# Mutations in a minibinder against a MarR-type protein from Eubacteriales

The binder covers a largely helical surface of an HTH MarR-type domain-containing protein from Eubacteriales, where aliphatic and aromatic side chains lie among polar and charged ones. The target sequence may represent just one domain of the protein. The binder has 63 residues and forms two helices joined by an acidic loop.

Target: METLAEKKVKKFDMDAFYNIKNEVAELENRKIIRPRHLTEKLPIVKAHLSIRANNLLVSLNKSPMNMTEVAQQTALQKANATKYIDKMISKGFVYRFQKEKDRRNIYIGLTPLGKELVENTFEMLHGNLEEQLDKHTTEEERIKLTECYEYIYDILTRFD

Starting binder: MKNYSRSEKILYFFYYLDFYRYLLQYYRENGIDGDDDDDKLTVEEADKYFKNFSKVLKKYFFD

In silico complex, binder last:
């Protein structure tokens, strides 16, 4: 097997690429993402918020949505999306309103409880990543890691 | 909300994508994927929601 020192002019090797990508993902999962004790403490998990509900609430934390957008975001037919919103209202996570300028549309907004669930969950996840980086990396290493992720992101934004 | 630099947004974006993939698996292993049937995800729905969630995270962090 060739070493990196033996390759003066590198050619892309799909198998090597997939191997390192998979090994990095496994290390991240095992070392950073998978602490079960963190997951059990997340507000969205303690509140029994499903993945469908969580995706909806994260979207609504950015801005309110009309019912067409809600149906698209939840991947539900319109009638089923209405029932789903009724369930989320009964749980206290969202509410209906109309805008003065757009009385044809019913909008869904995030209650303070729904906002708290999403934002506190993000804060706990951010804190976990920051703690792992602080414990195990230097400032210089964090800067380099960030540059690597920026490079990956910029390339992937070209993909459809 | 915290005012993140572009670099921080990118780092957290990738971290959240990986975490949500793990969270879906965690829910299925522990039977937590919602309180009733209209919350539960089929395999096809889970793939679709993960793709949609990446768009949600992009919007959340970058817009």
């Amino acid at each position: 097997m060739e070493t990196l020192a033996e390759k003066k002019v590198k050619k892309f090797d799909m198998d090597a690429f997939y191997n390192i990508k998979n090994e990095v993902a496994e290390l991240e999962n095992r070392k950073i993402i998978r602490p079960r004790h963190l997951t059990e403490k997340l507000p969205i998990v303690k509140a029994h918020l499903s993945i469908r509900a969580n995706n909806l609430l994260v979207s609504l934390n950015k801005s309110p949505m009309n019912m067409t957008e809600v149906a698209q975001q939840t991947a539900l037919q319109k009638a089923n999306a209405t029932k789903y919103i009724d369930k989320m209202i009964s749980k206290g996570f969202v509410y209906r309103f109309q805008k003065e300028k757009d009385r044809r549309n019913i909008y869904i907004g995030l209650t303070p409880l729904g906002k708290e669930l999403v934002e506190n969950t993000f804060e706990m996840l951010h804190g976990n990543l920051e703690e792992q980086l602080d414990k195990h990396t230097t400032e210089e290493e964090r800067i380099k890691l960030t540059e690597c992720y920026e490079y990956i992101y910029d390339i992937l934004t070209r993909f459809d | 909300m915290k005012n993140y630099s572009r670099s921080e947004k990118i780092l957290y974006f990738f971290y959240y994508l990986d975490f949500y993939r793990y969270l879906l698996q965690y829910y299925r292993e522990n039977g937590i994927d919602g309180d009733d049937d209209d919350d539960k995800l089929t395999v096809e729905e889970a793939d679709k929601y993960f793709k949609n969630f990446s768009k949600v995270l992009k919007k959340y962090f970058f817009d």

All structures and binding effects described here come from computation, not experiment. Each mutant is built on and compared with the baseline, the best design up to that point.

## Y26E

Y26E weakens the modelled interaction. Binder Tyr26, in the first helix, rests against target Arg36 and Thr39, whereas the glutamate mutant cannot be placed reliably on the target. Losing the broad ring surface may be responsible, although no new contacts can be read. The starting design remains the baseline.

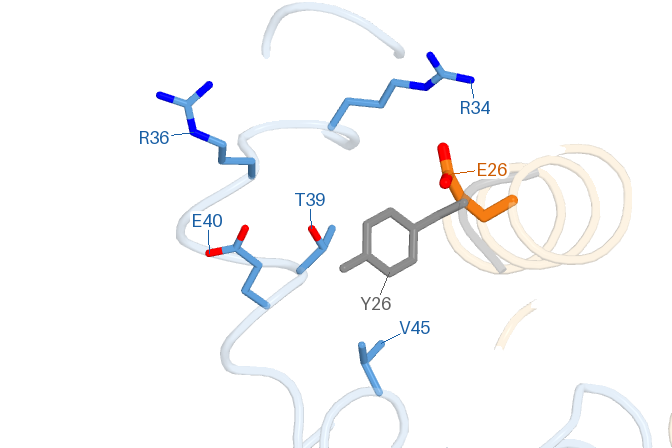
Y26E near target Arg36, Thr39 and Glu40, with the old side chain in gray, the new one in orange and target residues in blue. These views use one predicted model apiece and draw its polar contacts as dashes; a bond that most other predictions lack is treated as absent in the text.

## F19T + F53Y

Predicted binding is much weaker with F19T + F53Y. In the baseline, binder Phe19 in the first helix contacts target Ile33, Leu42 and Leu125, and binder Phe53 in the second lies against target Asn55 and Val58. The mutant has no dependable binding arrangement. Both mutations bring a hydroxyl near nonpolar surface, which may be costly, but their effects cannot be separated. Neither is kept.

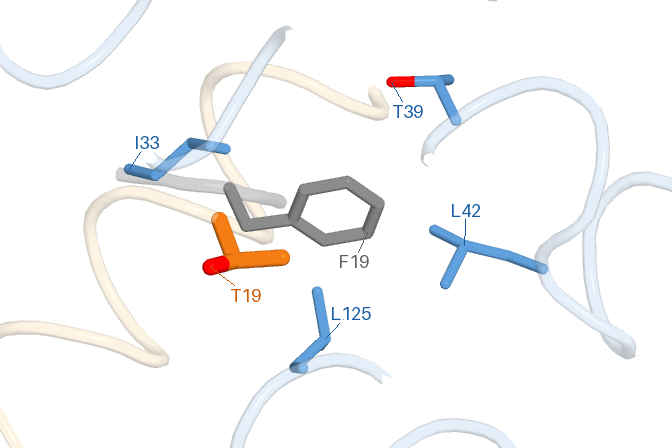
F19T with target Ile33, Thr39, Leu42 and Leu125.

## D18R + V56I

D18R + V56I gives a large predicted gain. Binder Asp18, in the first helix, sits close to the like charge of target Glu28; arginine forms a salt bridge with it instead and also contacts target Ile33. In the second helix, binder Val56 touches target Val58 and Ser59, while the larger isoleucine meets target Asn55, Val58 and Gln73. Binder Tyr20 also moves its hydrogen bond from target Asn54 to Asn55. Charge complementarity and fuller packing could both contribute, and the pair enters the baseline.

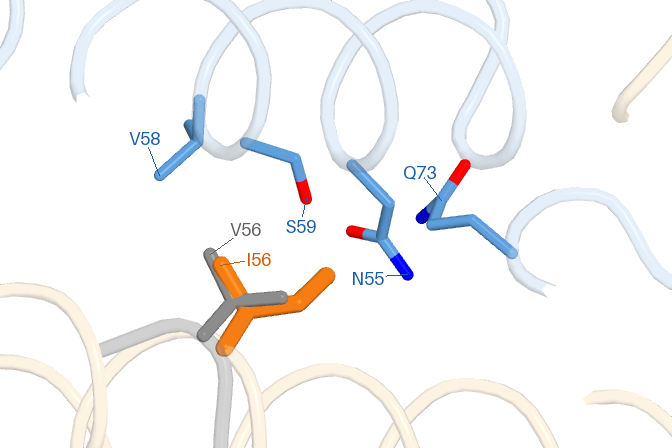
V56I with target Asn55, Val58, Ser59 and Gln73.

## Y15F

With Y15F, the modelled interaction gets much weaker. Binder Tyr15, in the first helix, lies against target Leu125 and Leu129 and hydrogen bonds to target Asn128 and the Leu125 backbone. Phenylalanine lacks the hydroxyl, loses these bonds and contacts target Glu28, Ile32 and Leu129. The hydroxyl may help seat the ring in this particular baseline, and tyrosine stays.

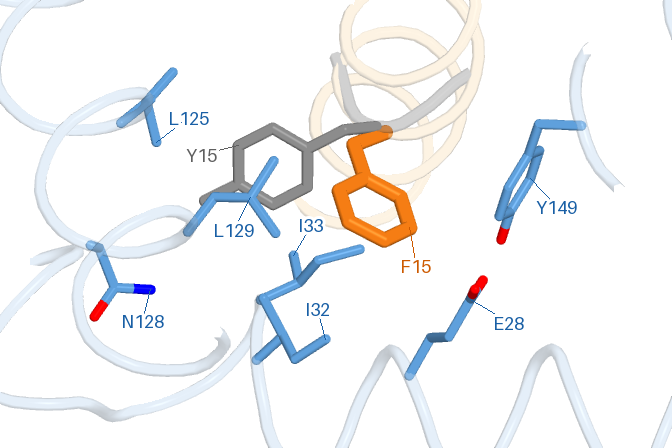
Y15F with target Glu28, Ile32, Leu125, Asn128 and Leu129.

## Y26E + D36L

A large predicted loss follows Y26E + D36L. Binder Glu26 forms a salt bridge with target Arg36, replacing the tyrosine's contacts with target Thr39 and Glu40. In the loop, binder Asp36 only grazes target Lys87, and leucine settles against target Lys91. Binder Leu11 and Leu23 lose their contacts with target Leu129 and Ile51, respectively. The new salt bridge apparently cannot offset the other changes, and the pair is dropped.

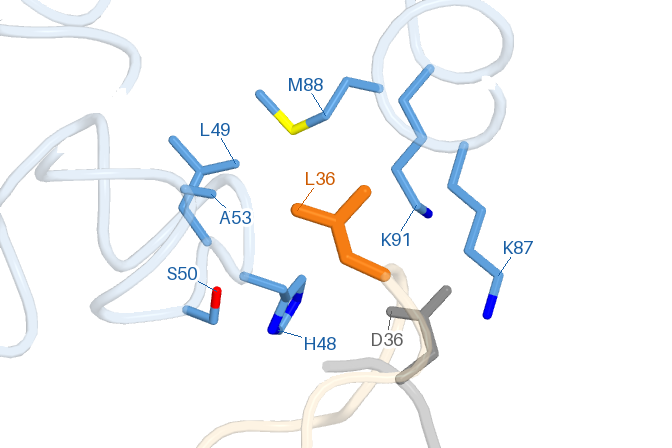
D36L with target Ser50, Lys87, Met88 and Lys91.

## I56Y

I56Y makes predicted binding weaker. Binder Tyr56 retains target Val58 but exchanges target Asn55 and Gln73 for Ser59 and Lys62. Nearby, binder Asn52 and Tyr60 lose their hydrogen bonds to the target's Gln73 backbone and Asn61, respectively. The bulky ring seems to disturb the seating of the second helix, so isoleucine is retained.

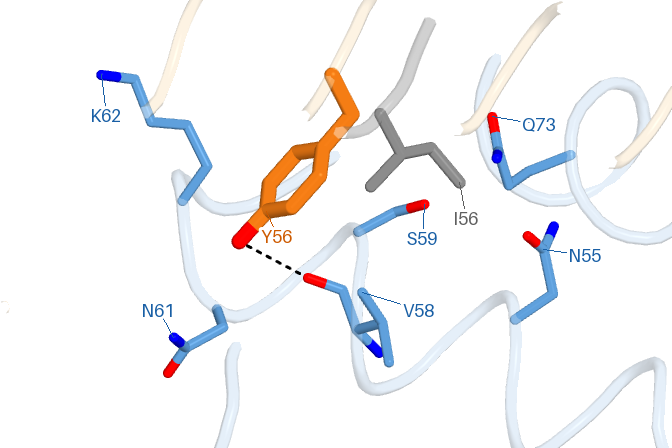
I56Y with target Asn55, Val58, Ser59, Lys62 and Gln73.

## Y20L

The modelled interaction is far weaker after Y20L. Binder Tyr20, in the first helix, hydrogen bonds to target Asn55, whereas leucine only brushes target Asn54. Binder Ile56 also loses contact with target Asn55 and Val58. This asparagine-lined patch probably suits a long side chain with a polar tip, and the baseline keeps its tyrosine.

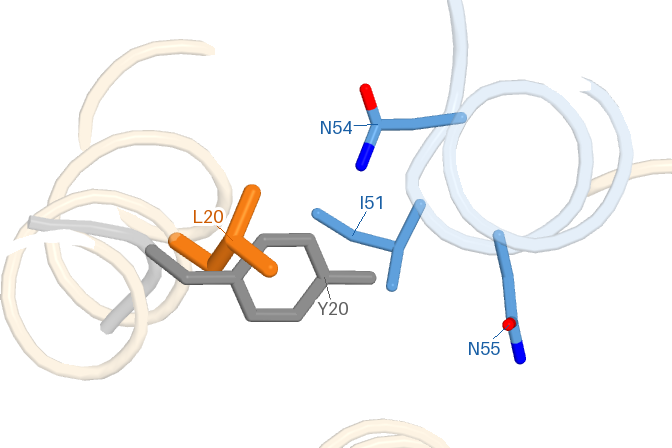
Y20L with target Ile51, Asn54 and Asn55.

## R18H + Y60R

R18H + Y60R results in a predicted loss. Binder His18, shorter than arginine and mostly uncharged, gives up the salt bridge and scarcely reaches target Glu28 or Ile33. In the second helix, binder Arg60 gains a salt bridge to target Glu119 and retains Phe122, but loses the tyrosine's contacts with target Val58, Asn61 and Lys62. Either mutation could be responsible, and both are discarded.

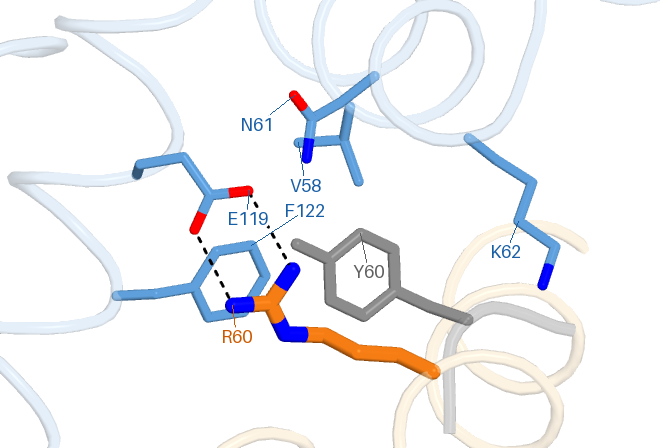
Y60R with target Val58, Asn61, Lys62, Glu119 and Phe122.

## F19V

Predicted binding is stronger with F19V. Binder Phe19 contacts target Ile33, Thr39, Leu42 and Leu125; valine keeps Leu125 and picks up Leu38. Binder Arg18 also gains a hydrogen bond to the backbone of target Ala25. A compact nonpolar group may let the helix settle more comfortably. The similarly sized threonine was polar and came with F53Y, so its result does not show a need for bulk. F19V is carried forward.

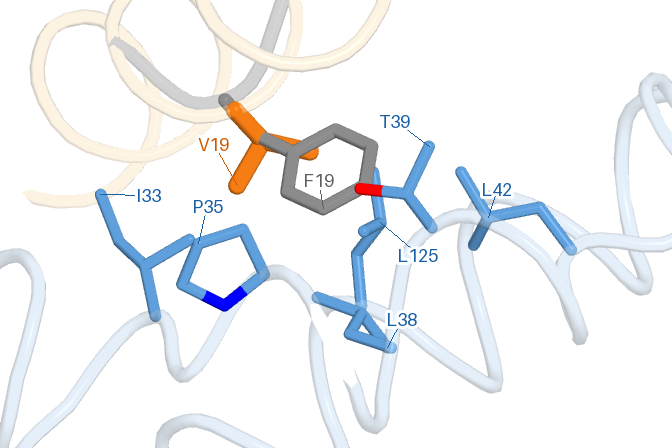
F19V with target Ile33, Leu38, Thr39, Leu42 and Leu125.

## L11Q + L23D

L11Q + L23D greatly weakens the modelled interaction. In the first helix, binder Leu11 rests on target Tyr149 and binder Leu23 on target Ile51, but the mutant's position on the target is uncertain. Burying an amide or a carboxylate against such surfaces usually costs hydration without repaying it, a plausible problem at either site. Both leucines stay.

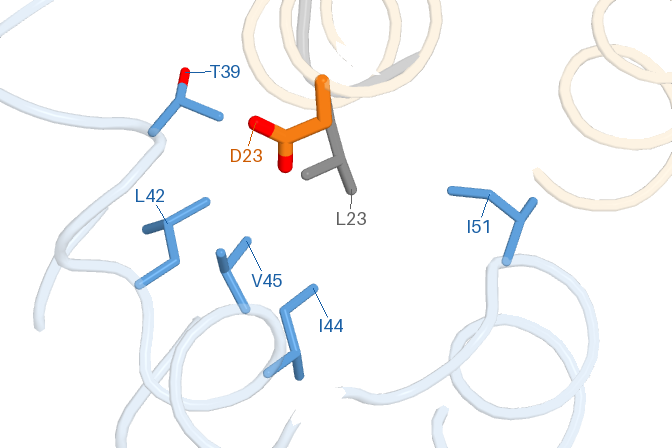
L23D, overlaid on the earlier design's pose, with target Leu42, Ile44, Val45 and Ile51.

## R18Y + L24E

For R18Y + L24E, the predicted loss is large. Binder Arg18 engages target Ala25, Glu28 and Ile33, and binder Leu24, further along the first helix, touches target Ile51. No trustworthy complex emerges for the mutant. Removing the charge that pairs with target Glu28, or placing an acid beside target Ile51, could account for this. The baseline is unchanged.

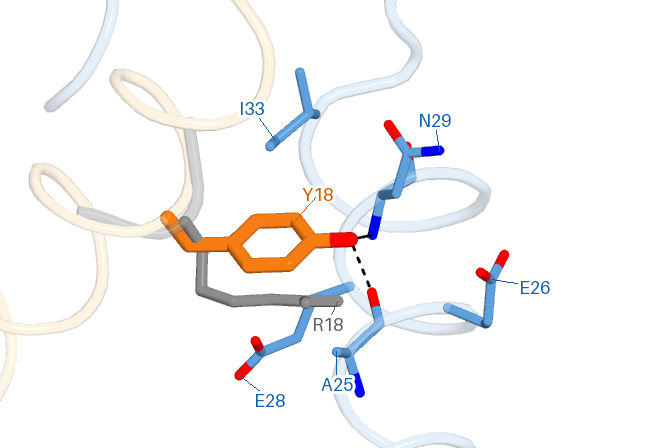
R18Y with target Ala25, Glu28, Asn29 and Ile33.

## Y16W + D35Q

Y16W + D35Q leaves predicted binding about the same. In the first helix, binder Trp16 preserves the tyrosine's contacts with target Phe122 and Leu125 and adds Thr121. In the loop, binder Gln35 loses the aspartate's hydrogen bonds to target Ser50 and Lys87, while binder Asp36 gains one to target Tyr84. The changes may be individually minor or may cancel. Neither is adopted.

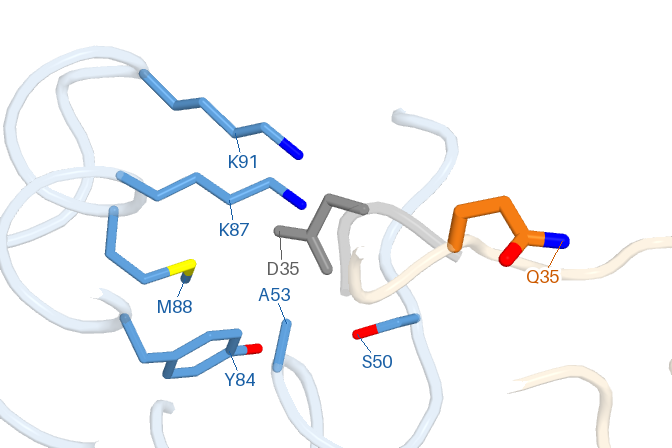
D35Q with target Ser50, Tyr84, Lys87 and Lys91.

## M1Y + L24Y

The modelled interaction gets weaker with M1Y + L24Y. At the binder's N terminus, Tyr1 reaches target Phe122, where methionine has no persistent contact. Binder Tyr24 retains target Ile51 and adds hydrogen bonds to target Asn54 and Asn55. However, binder Tyr20 loses its own bond to target Asn55, and binder Val19 and Leu23 lose target Leu38 and Ile51, respectively. The new rings may displace useful contacts, and the pair is set aside.

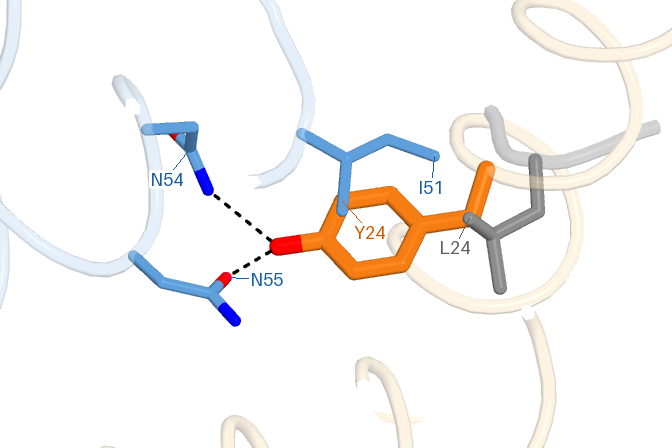
L24Y with target Ile51, Asn54 and Asn55.

## K40E + N52Q

K40E + N52Q yields a predicted gain. Binder position 40, in the loop, makes no lasting target contact with either side chain. In the second helix, binder Asn52 hydrogen bonds to the backbone of target Gln73; the longer glutamine keeps that bond, lies against Gln73 and adds hydrogen bonds to target Asn55 and Gln73. Extra reach is a plausible explanation, although the charge reversal may act indirectly. Both mutations join the baseline.

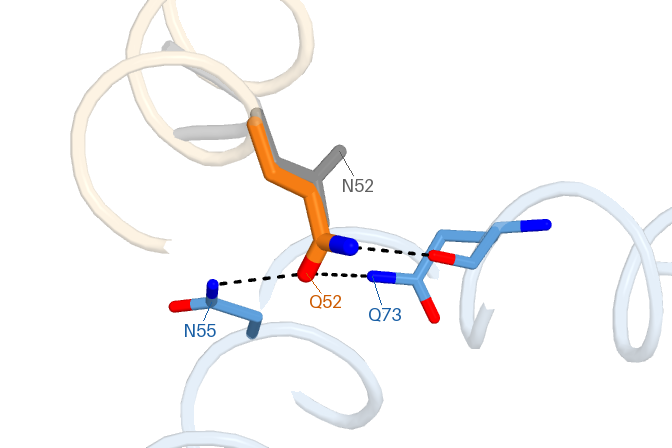
N52Q with target Asn55 and Gln73.

## Y15F + D39E

Predicted binding is essentially unchanged by Y15F + D39E. Binder Phe15 again lacks the tyrosine's hydrogen bonds, but now retains target Leu125 and Leu129 while exchanging Ile33 for Ile32 and Leu38. Binder loop position 39 has no stable target contact before or after. The contrast with Y15F alone suggests that the hydroxyl's value depends on context, though both the newer baseline and D39E could matter. The pair is not kept.

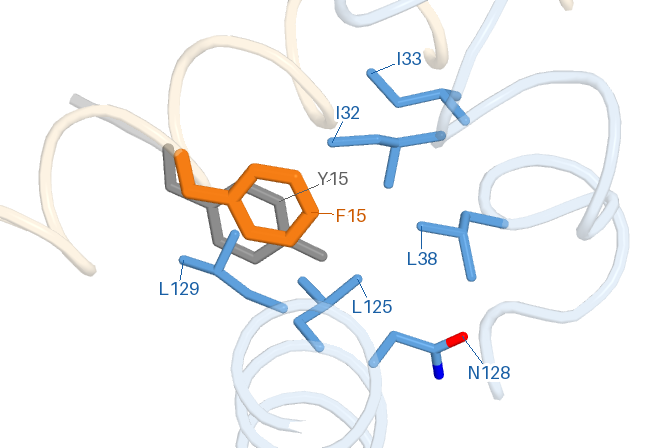
Y15F with target Ile32, Leu38, Leu125, Asn128 and Leu129.

## Y22E

Y22E has little effect on the modelled interaction. Binder Tyr22, in the first helix, hydrogen bonds to target Asn29 and leans on target Pro35. Glutamate preserves the bond and trades Pro35 for a contact with target Ile33 and a salt bridge to target Arg34. The exchange appears roughly even, and tyrosine remains.

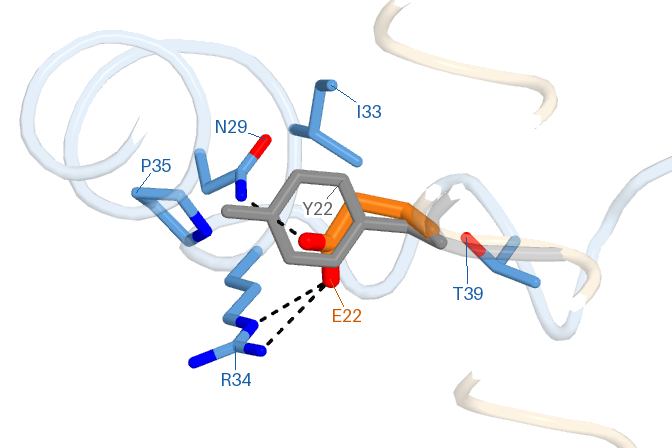
Y22E with target Asn29, Ile33, Arg34 and Pro35.

## Final design and target preferences

The best design overall carries D18R + F19V + K40E + N52Q + V56I. Its predicted binding is much stronger than that of the starting binder, and its interface is modelled with confidence.

Final binder: MKNYSRSEKILYFFYYLRVYRYLLQYYRENGIDGDDDDDELTVEEADKYFKQFSKILKKYFFD

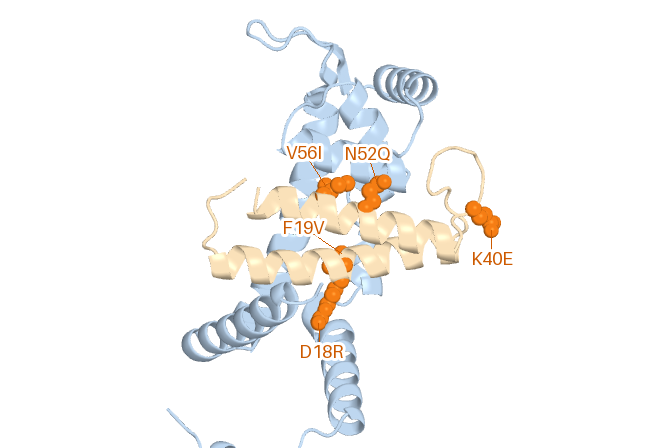
The final complex, with the target in pale blue, the binder in pale orange and side chains that differ from the start as orange spheres.

The predictions favor a first helix with a continuous hydrophobic face. Binder Ile10, Leu11, Phe13 and Phe14 cover the area around target Tyr149 and Tyr153, although only Leu11 is varied here. Binder Tyr15 and Tyr16 lie against target Leu125, and Leu23 and Leu24 against target Ile51. Within this face, binder position 19 does best with compact, nonpolar valine. Tyrosine is the safer choice at binder position 15 and is preferred to glutamate at 26.

Among the polar contacts, the predictions favor arginine at binder position 18, opposite target Glu28, and tyrosine at 20, reaching target Asn55. On the second helix they favor glutamine at 52 and isoleucine at 56, around target Asn55, Val58 and Gln73, with Phe53 and Tyr60 retained. The support for positions 18, 52, 53 and 60 comes only from paired mutations.

The changes to avoid, on these predictions, are an acid facing target Glu28, polar replacements for the binder's interface leucines, and a bulky ring at binder position 56. Added salt bridges and hydrogen bonds bring no predicted gain in several mutants that give up existing packing.